Designing a minibinder against a BON domain protein

A tyrosine on a loop marks one edge of this binding site, on a BON domain-containing protein from Actinomycetota. Beside it runs a helix bearing hydrophobic and charged side chains, with strands and further loops completing the surface.

Target sequence: MSDMANTAIDDRASAERVREHADELRAAAHEIGVTDVRLLDNGVVVVHSDDPGYRHVIALVGRARDIVGSYVHVITDDVPAAVGAPPL

Starting binder, 64 residues: MTKEEVKEELVKDFKVYVEKEGERISREKVREMIANLLEYAKEYYPEEGFEDKDADEIFEEVYQ

The predicted pose of the binder on its target:
């Protein structure tokens, strides 16, 4: 059964909590090298990354956890779930 | 990218992350991060057939 991965994200930060830290999250994203930081209503952060690997997404998830105090789900802007996300 | 290429990249990138974070990040949280990223890899590479056991394999290799 694959549901352990799905249950792992039930601690994640709400969009409201993410927005409370928007300036810090934008600064962390710029420091890491990702751009066009956006936020979905469910608390998922969307970024643009020109890097072929996952290092920047991984790094931002880790930094965002430190900034916000709980898990922040980060995706790249090339997946269907990212469509229509407004700027953070 | 093939499934094997994606998995190799994730192992490499998570090893860097875990080394940088040290005691600040638990193994349990790293496993959850891996599973989360594989959920999106299924969307990027649907034909490659990613499964939940792939997250376990990546996790084990990161912490070898």
């Amino acid at each position: 059964m694959s549901d352990m991965a799905n249950t792992a994200i039930d601690d994640r930060a709400s969009a409201e909590r993410v927005r409370e830290h928007a300036d810090e999250l934008r600064a962390a994203a710029h420091e890491i090298g990702v751009t066009d930081v956006r936020l979905l209503d469910n608390g998922v952060v969307v970024v643009h990354s020109d890097d072929p690997g996952y290092r920047h997404v991984i790094a931002l998830v880790g930094r965002a956890r430190d900034i916000v105090g709980s898990y922040v789900h980060v995706i790249t802007d090339d997946v269907p779930a990212a469509v229509g996300a407004p700027p953070l | 990218m093939t499934k094997e290429e994606v998995k190799e990249e994730l192992v490499k990138d998570f090893k860097v992350y875990v080394e940088k974070e040290g005691e600040r990040i638990s193994r349990e949280k790293v496993r959850e991060m891996i599973a989360n990223l594989l959920e999106y890899a299924k969307e990027y590479y649907p034909e490659e057939g990613f499964e939940d056991k792939d997250a376990d394999e990546i996790f084990e290799e990161v912490y070898q």

The binder's first helix lies against that tyrosine, the target's Tyr54, and its neighbors Arg55 and Ile58. The second helix reaches the target's Val61, Tyr71 and His73. Each step mutates the baseline, meaning the best binder so far, and is compared with it. All structures and outcomes here are computed, and no affinity has been measured.

Step 1. E21K reverses the charge of the binder's Glu21, which sits in the first helix near the target's negative Asp66. Predicted affinity falls sharply, and the variant has no reliable placement on the target. A lysine looks like a natural partner for the aspartate, so the contacts leave this result unexplained. Glu21 stays.

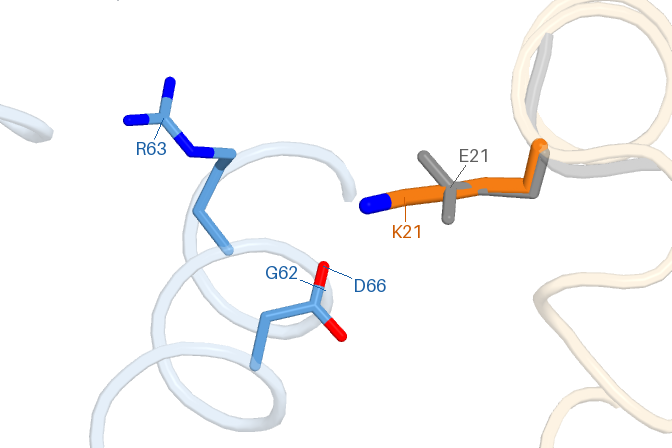
E21K overlaid on the earlier pose near target Gly62, Arg63 and Asp66, with the old side chain gray, the new one orange and target residues blue. In every panel, a dashed line is a polar contact in that particular model; the text goes by what most predictions agree on, which may be fewer bonds.

Step 2. K29E changes a second-helix lysine that lies close to the target's positive Arg65. The mutation is predicted to strengthen binding greatly. Glu29 forms a salt bridge with Arg65, despite being near the target's Asp66, and the pose shifts so that the binder's Glu32 pairs with Arg65 too. Turning repulsion into attraction probably drives the gain. This becomes the baseline.

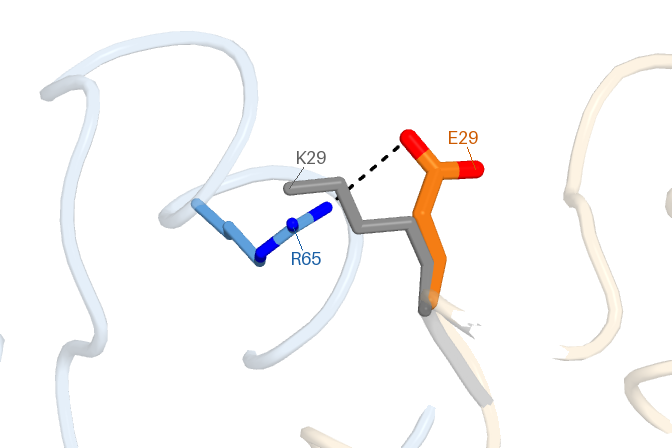
K29E beside target Arg65, with the old binder overlaid on the new pose.

Step 3. E9D+L10V shortens two first-helix residues that rest on the target's Tyr54, with Glu9 also touching its Gly53. The pair comes out behind in the prediction. Both replacements still reach Tyr54, but the Gly53 contact goes, as does the binder's Met33 contact with target Ile58. Shorter side chains that are less suited to a helix may cover this loop less well.

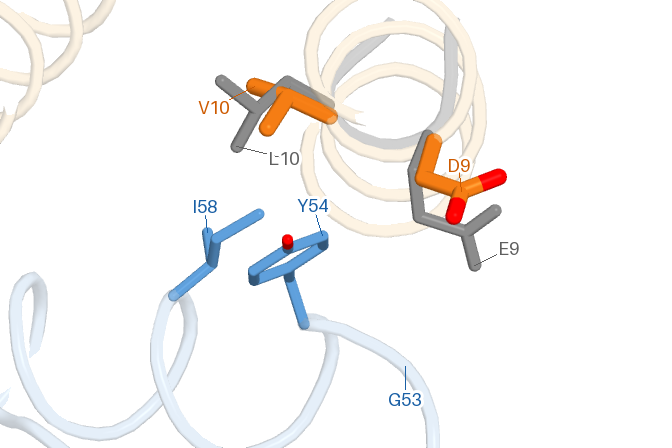
E9D+L10V with target Gly53, Tyr54 and Ile58.

Step 4. L10V+D13F alters Leu10, against the target's Tyr54, and Asp13, which hydrogen-bonds to the Tyr54 backbone and lies along Tyr54 and Arg55. The result is a large predicted loss, with no dependable pose. Val10 allowed a pose in step 3, so suspicion falls on Phe13, whose ring cannot make the aspartate's hydrogen bond.

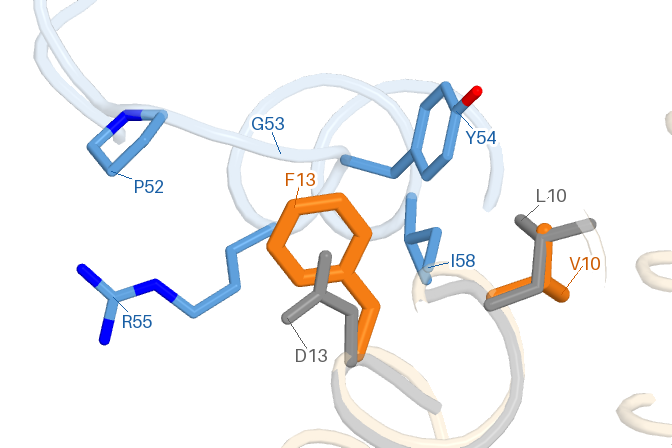
L10V+D13F overlaid on the earlier pose near target Gly53, Tyr54, Arg55 and Ile58.

Step 5. L10P+L37K replaces a leucine in each helix: Leu10 meets the target's Tyr54, while Leu37 only grazes its Tyr71 and His73. This is a far poorer predicted binder, and its position on the target is uncertain. Proline tends to break helices, and lysine may bring a charge into hydrophobic surroundings. Either could be responsible.

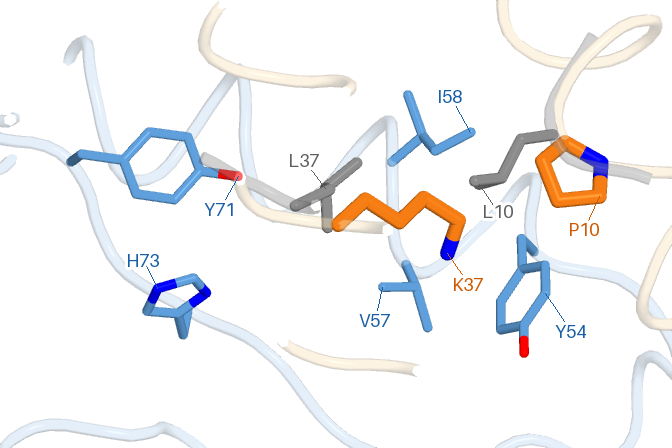
L10P+L37K with target Tyr54, Val57, Ile58, Tyr71 and His73.

Step 6. E29R+Y40Q changes the glutamate paired with the target's Arg65 and a second-helix tyrosine that contacts its Arg12, Val44, Tyr71 and His73. Predicted affinity falls steeply. Arg29 now faces a like charge, the pose moves, and the binder's Glu32 loses its salt bridge as well. Gln40 touches the target's His73 and Ile75 and hydrogen-bonds to its Val74 backbone. Renewed repulsion fits step 2, though the glutamine's share is unknown.

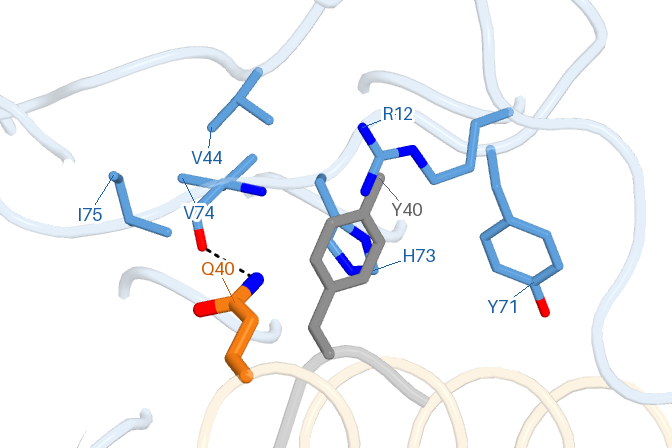
Y40Q with target Arg12, Val44, Tyr71, His73, Val74 and Ile75.

Step 7. E29Y+N36D pairs another substitution opposite the target's Arg65 with a change to second-helix Asn36, which leans on the target's Tyr71. The variant comes out far behind in the prediction. In a shifted pose, Asp36 gains a salt bridge to target Arg12 and a hydrogen bond to Tyr71, while Tyr29 settles against Arg65 and Tyr71. However, the binder's salt bridges to Arg65 are gone, and the new contacts apparently cannot compensate.

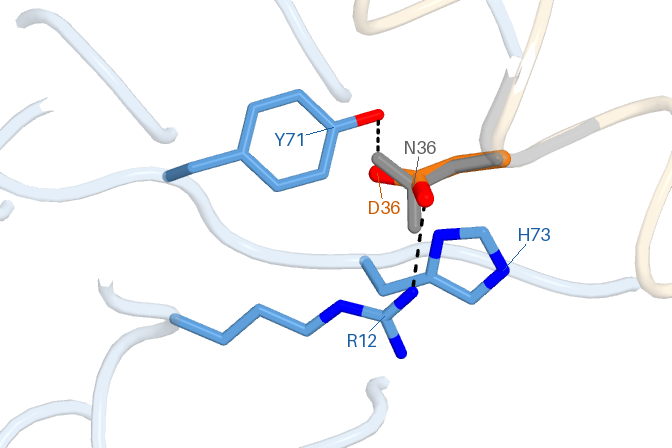
N36D with target Arg12, Tyr71 and His73, the old binder overlaid on the new pose.

Step 8. L10W+Y44F enlarges the leucine beside the target's Tyr54 and removes the hydroxyl from the binder's Tyr44, which touches target Ala81 from the second helix. Together they are predicted to weaken binding considerably. Trp10 still meets Tyr54, and Phe44 adds target Val79. Elsewhere, the binder's Glu43 loses a salt bridge to target Arg12 and its Tyr40 leaves target Tyr71. Those losses may matter, but neither mutation can be singled out.

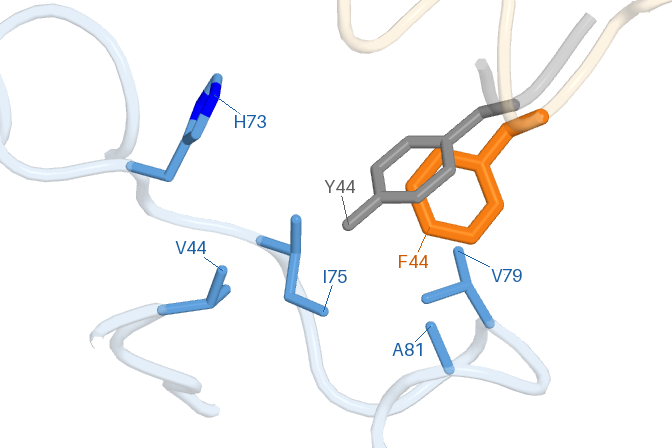
Y44F with target Val44, His73, Ile75, Val79 and Ala81.

Step 9. F14H+N36L makes first-helix Phe14, which sits on the target's Ile58, more polar, and makes Asn36, beside its Tyr71, hydrophobic. A large predicted loss follows, without a trustworthy pose. Histidine may be a poor partner for isoleucine, and leucine may suit the polar surroundings of target Arg12 badly.

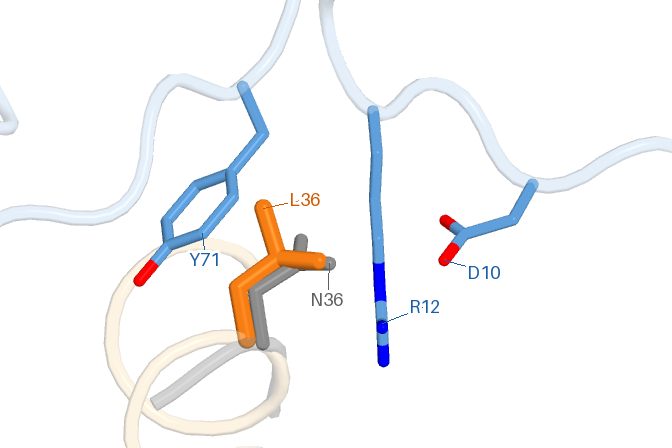
N36L overlaid on the earlier pose near target Asp10, Arg12 and Tyr71.

Step 10. D13E+Y17W lengthens the aspartate that bonds to the target's Tyr54 backbone and enlarges Tyr17, one turn along, which covers target Ile58 and Ala59. Predicted affinity falls a long way, and no convincing complex emerges. Glutamate keeps the charge but may overshoot the backbone, or the tryptophan may crowd the target's helix.

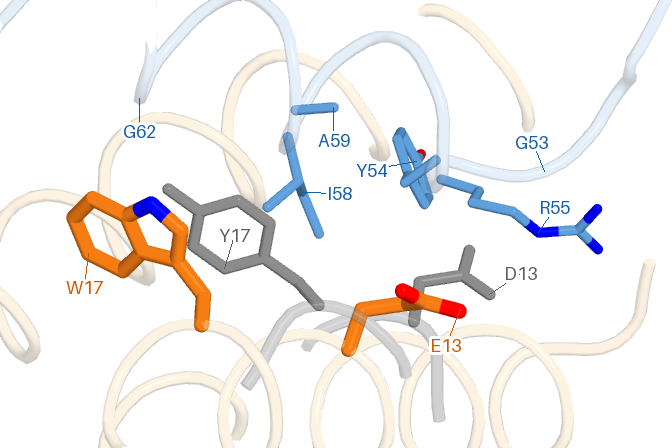
D13E+Y17W with target Tyr54, Arg55, Ile58, Ala59 and Gly62.

Step 11. D13Q+F14W mutates two neighbors, the aspartate at the target's Tyr54 backbone and the phenylalanine on its Ile58. The design is a much poorer predicted binder, again with no settled pose. Glutamine is both longer than aspartate and uncharged, which could disrupt the fit beside target Arg55, although the larger ring might also contribute.

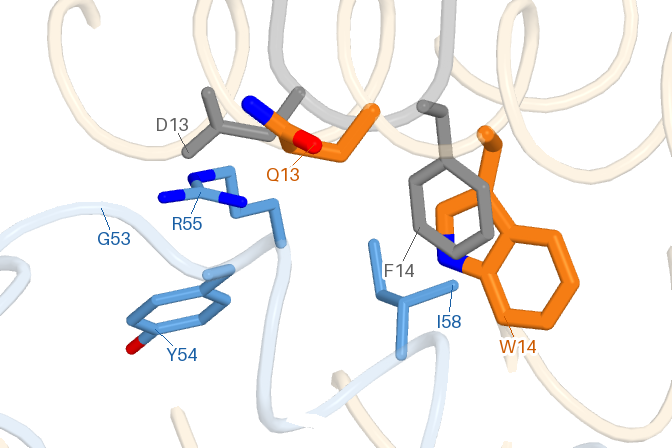
D13Q+F14W with target Gly53, Tyr54, Arg55 and Ile58.

Step 12. E9S+L10F puts a small residue and an aromatic one where Glu9 and Leu10 meet the target's Gly53 and Tyr54. This is predicted to weaken binding. Both still touch Tyr54, but the Gly53 contact is lost and the pose shifts, taking the binder's Tyr40 away from target Arg12, Val44 and Tyr71. Reshaping this end of the interface seems to disturb the other.

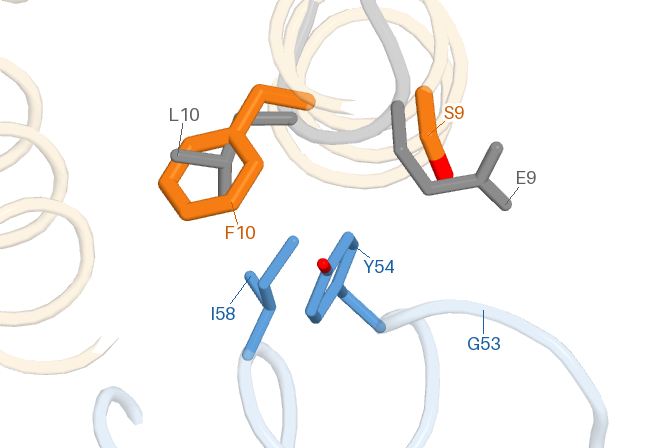
E9S+L10F with target Gly53, Tyr54 and Ile58.

Step 13. D13F, on its own, replaces the aspartate that lies along the target's Tyr54 and Arg55 and bonds to the backbone there. Predicted affinity falls drastically, and the pose is again unreliable. This mutation is therefore enough to account for step 4. The edge of the loop probably needs a short hydrogen-bond acceptor, with a negative charge to suit Arg55.

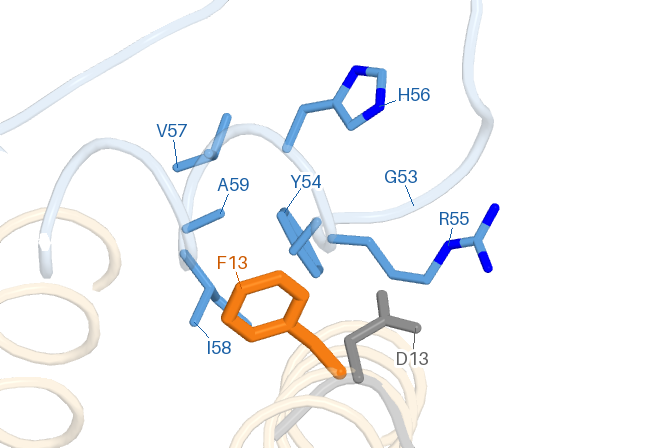
D13F overlaid on the earlier pose near target Gly53, Tyr54, Arg55 and Ile58.

Step 14. F14W+L37Y enlarges Phe14, on the target's Ile58, and Leu37, which just brushes its Tyr71 and His73. The pair comes out ahead in the prediction. Trp14 stays on Ile58, while Tyr37 reaches target Val57 and His73 and makes a backbone hydrogen bond with Tyr71. The binder's Arg24 gains a salt bridge to target Asp66, and its Glu32 loses the one to Arg65. Fuller packing is a plausible reason, though the credit cannot be divided. Trp14 is evidently tolerated here, which points toward Gln13 as the trouble in step 11. Both mutations join the baseline.

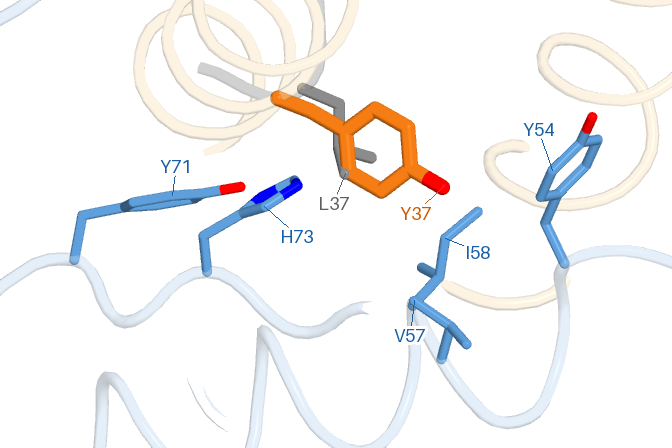
L37Y with target Tyr54, Val57, Ile58, Tyr71 and His73.

Step 15. Y40N+Y45E removes two binder tyrosines: Tyr40, against the target's Arg12, Val44, Tyr71 and His73, and loop residue Tyr45, against its Val79. Predicted affinity rises. Asn40 hydrogen-bonds to Arg12 and keeps the His73 contact, while Glu45 hardly reaches Val79 and the binder's Arg24 loses its salt bridge. A polar partner may suit Arg12 better than a bulky ring, but neither mutation is tested alone. Both are carried forward.

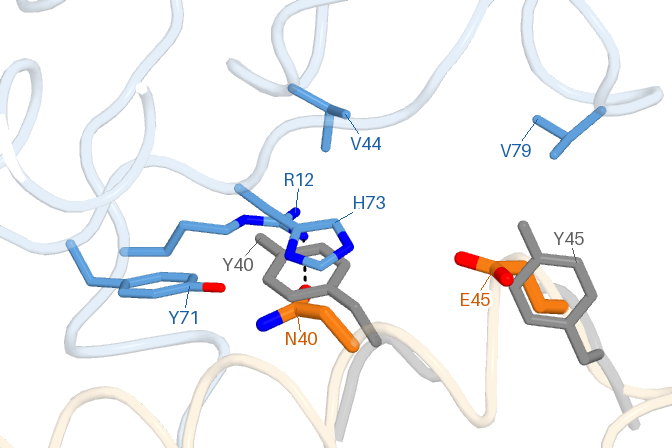
Y40N+Y45E with target Arg12, Val44, Tyr71, His73 and Val79.

Step 16. E29D shortens the glutamate that forms a salt bridge with the target's Arg65. Predicted binding is essentially unchanged. Asp29 keeps both the bridge and the close contact, suggesting that charge matters more than length here. The baseline retains Glu29.

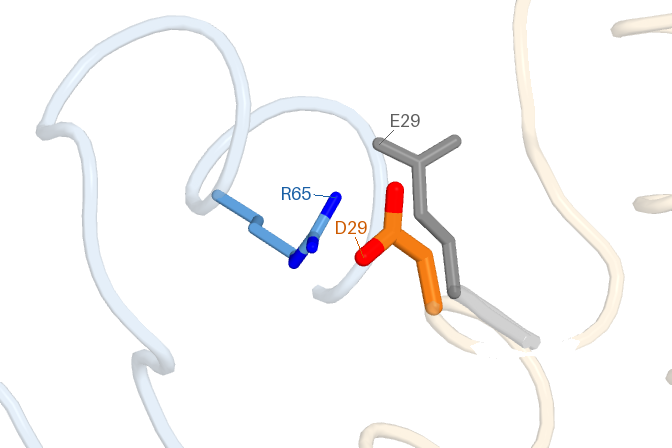
E29D beside target Arg65.

Step 17. N40E puts a charge on the residue that hydrogen-bonds to the target's Arg12 and touches its His73. The two designs come out about level in the prediction. Glu40 forms a salt bridge with Arg12 and still meets His73, so the charged pair may offer little beyond the neutral bond once the cost of shedding water is paid. Asn40 stays.

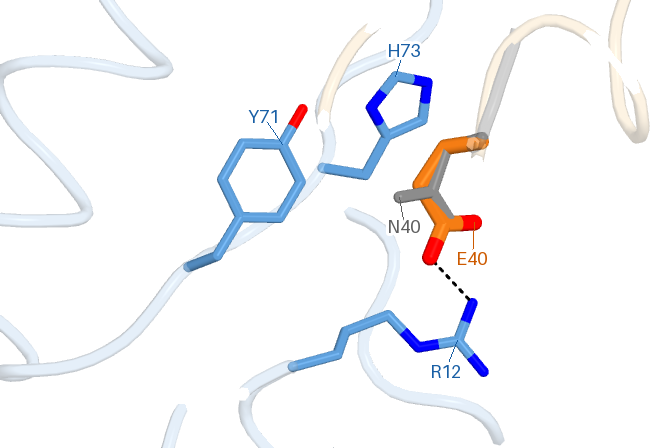
N40E with target Arg12, Tyr71 and His73.

The best design is the one from step 15, carrying F14W+K29E+L37Y+Y40N+Y45E. It has a confidently modelled interface and is a far better predicted binder than the starting design.

Final binder: MTKEEVKEELVKDWKVYVEKEGERISREEVREMIANYLENAKEYEPEEGFEDKDADEIFEEVYQ

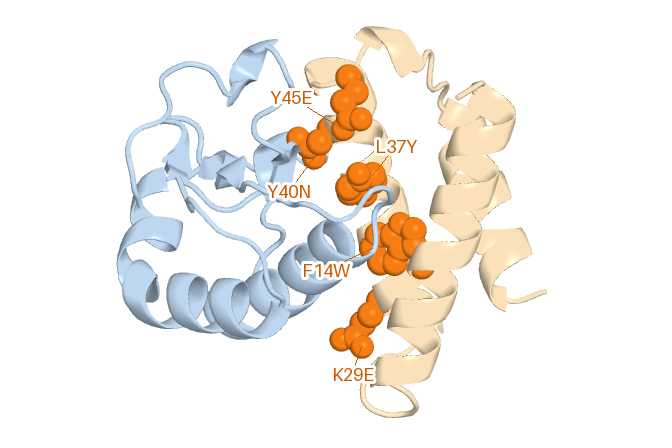
The final complex, with the target pale blue, the binder pale orange and side chains that differ from the start as orange spheres.

So what does this target want? The predictions favor an acid at binder position 29, either glutamate or aspartate, facing the target's Arg65. They also favor aspartate at position 13, which in the final design bonds to the backbone of target Tyr54 and Arg55. Around it, Glu9 and Leu10 cover Tyr54, while the aromatic Trp14 and Tyr17 cover target Ile58. On the second helix, the favored design places tyrosine at 37 against target Val57 and His73, and asparagine at 40 toward target Arg12, where glutamate does about as well.

The predictions argue against a positive charge at binder position 29, phenylalanine at 13 and lysine at 21. Other replacements at 13, and changes at 9, 10 and 36, also look risky, although those are seen only in pairs. A new salt bridge is not enough by itself: the clearest predicted gain comes where one replaces a repulsion at the target's Arg65.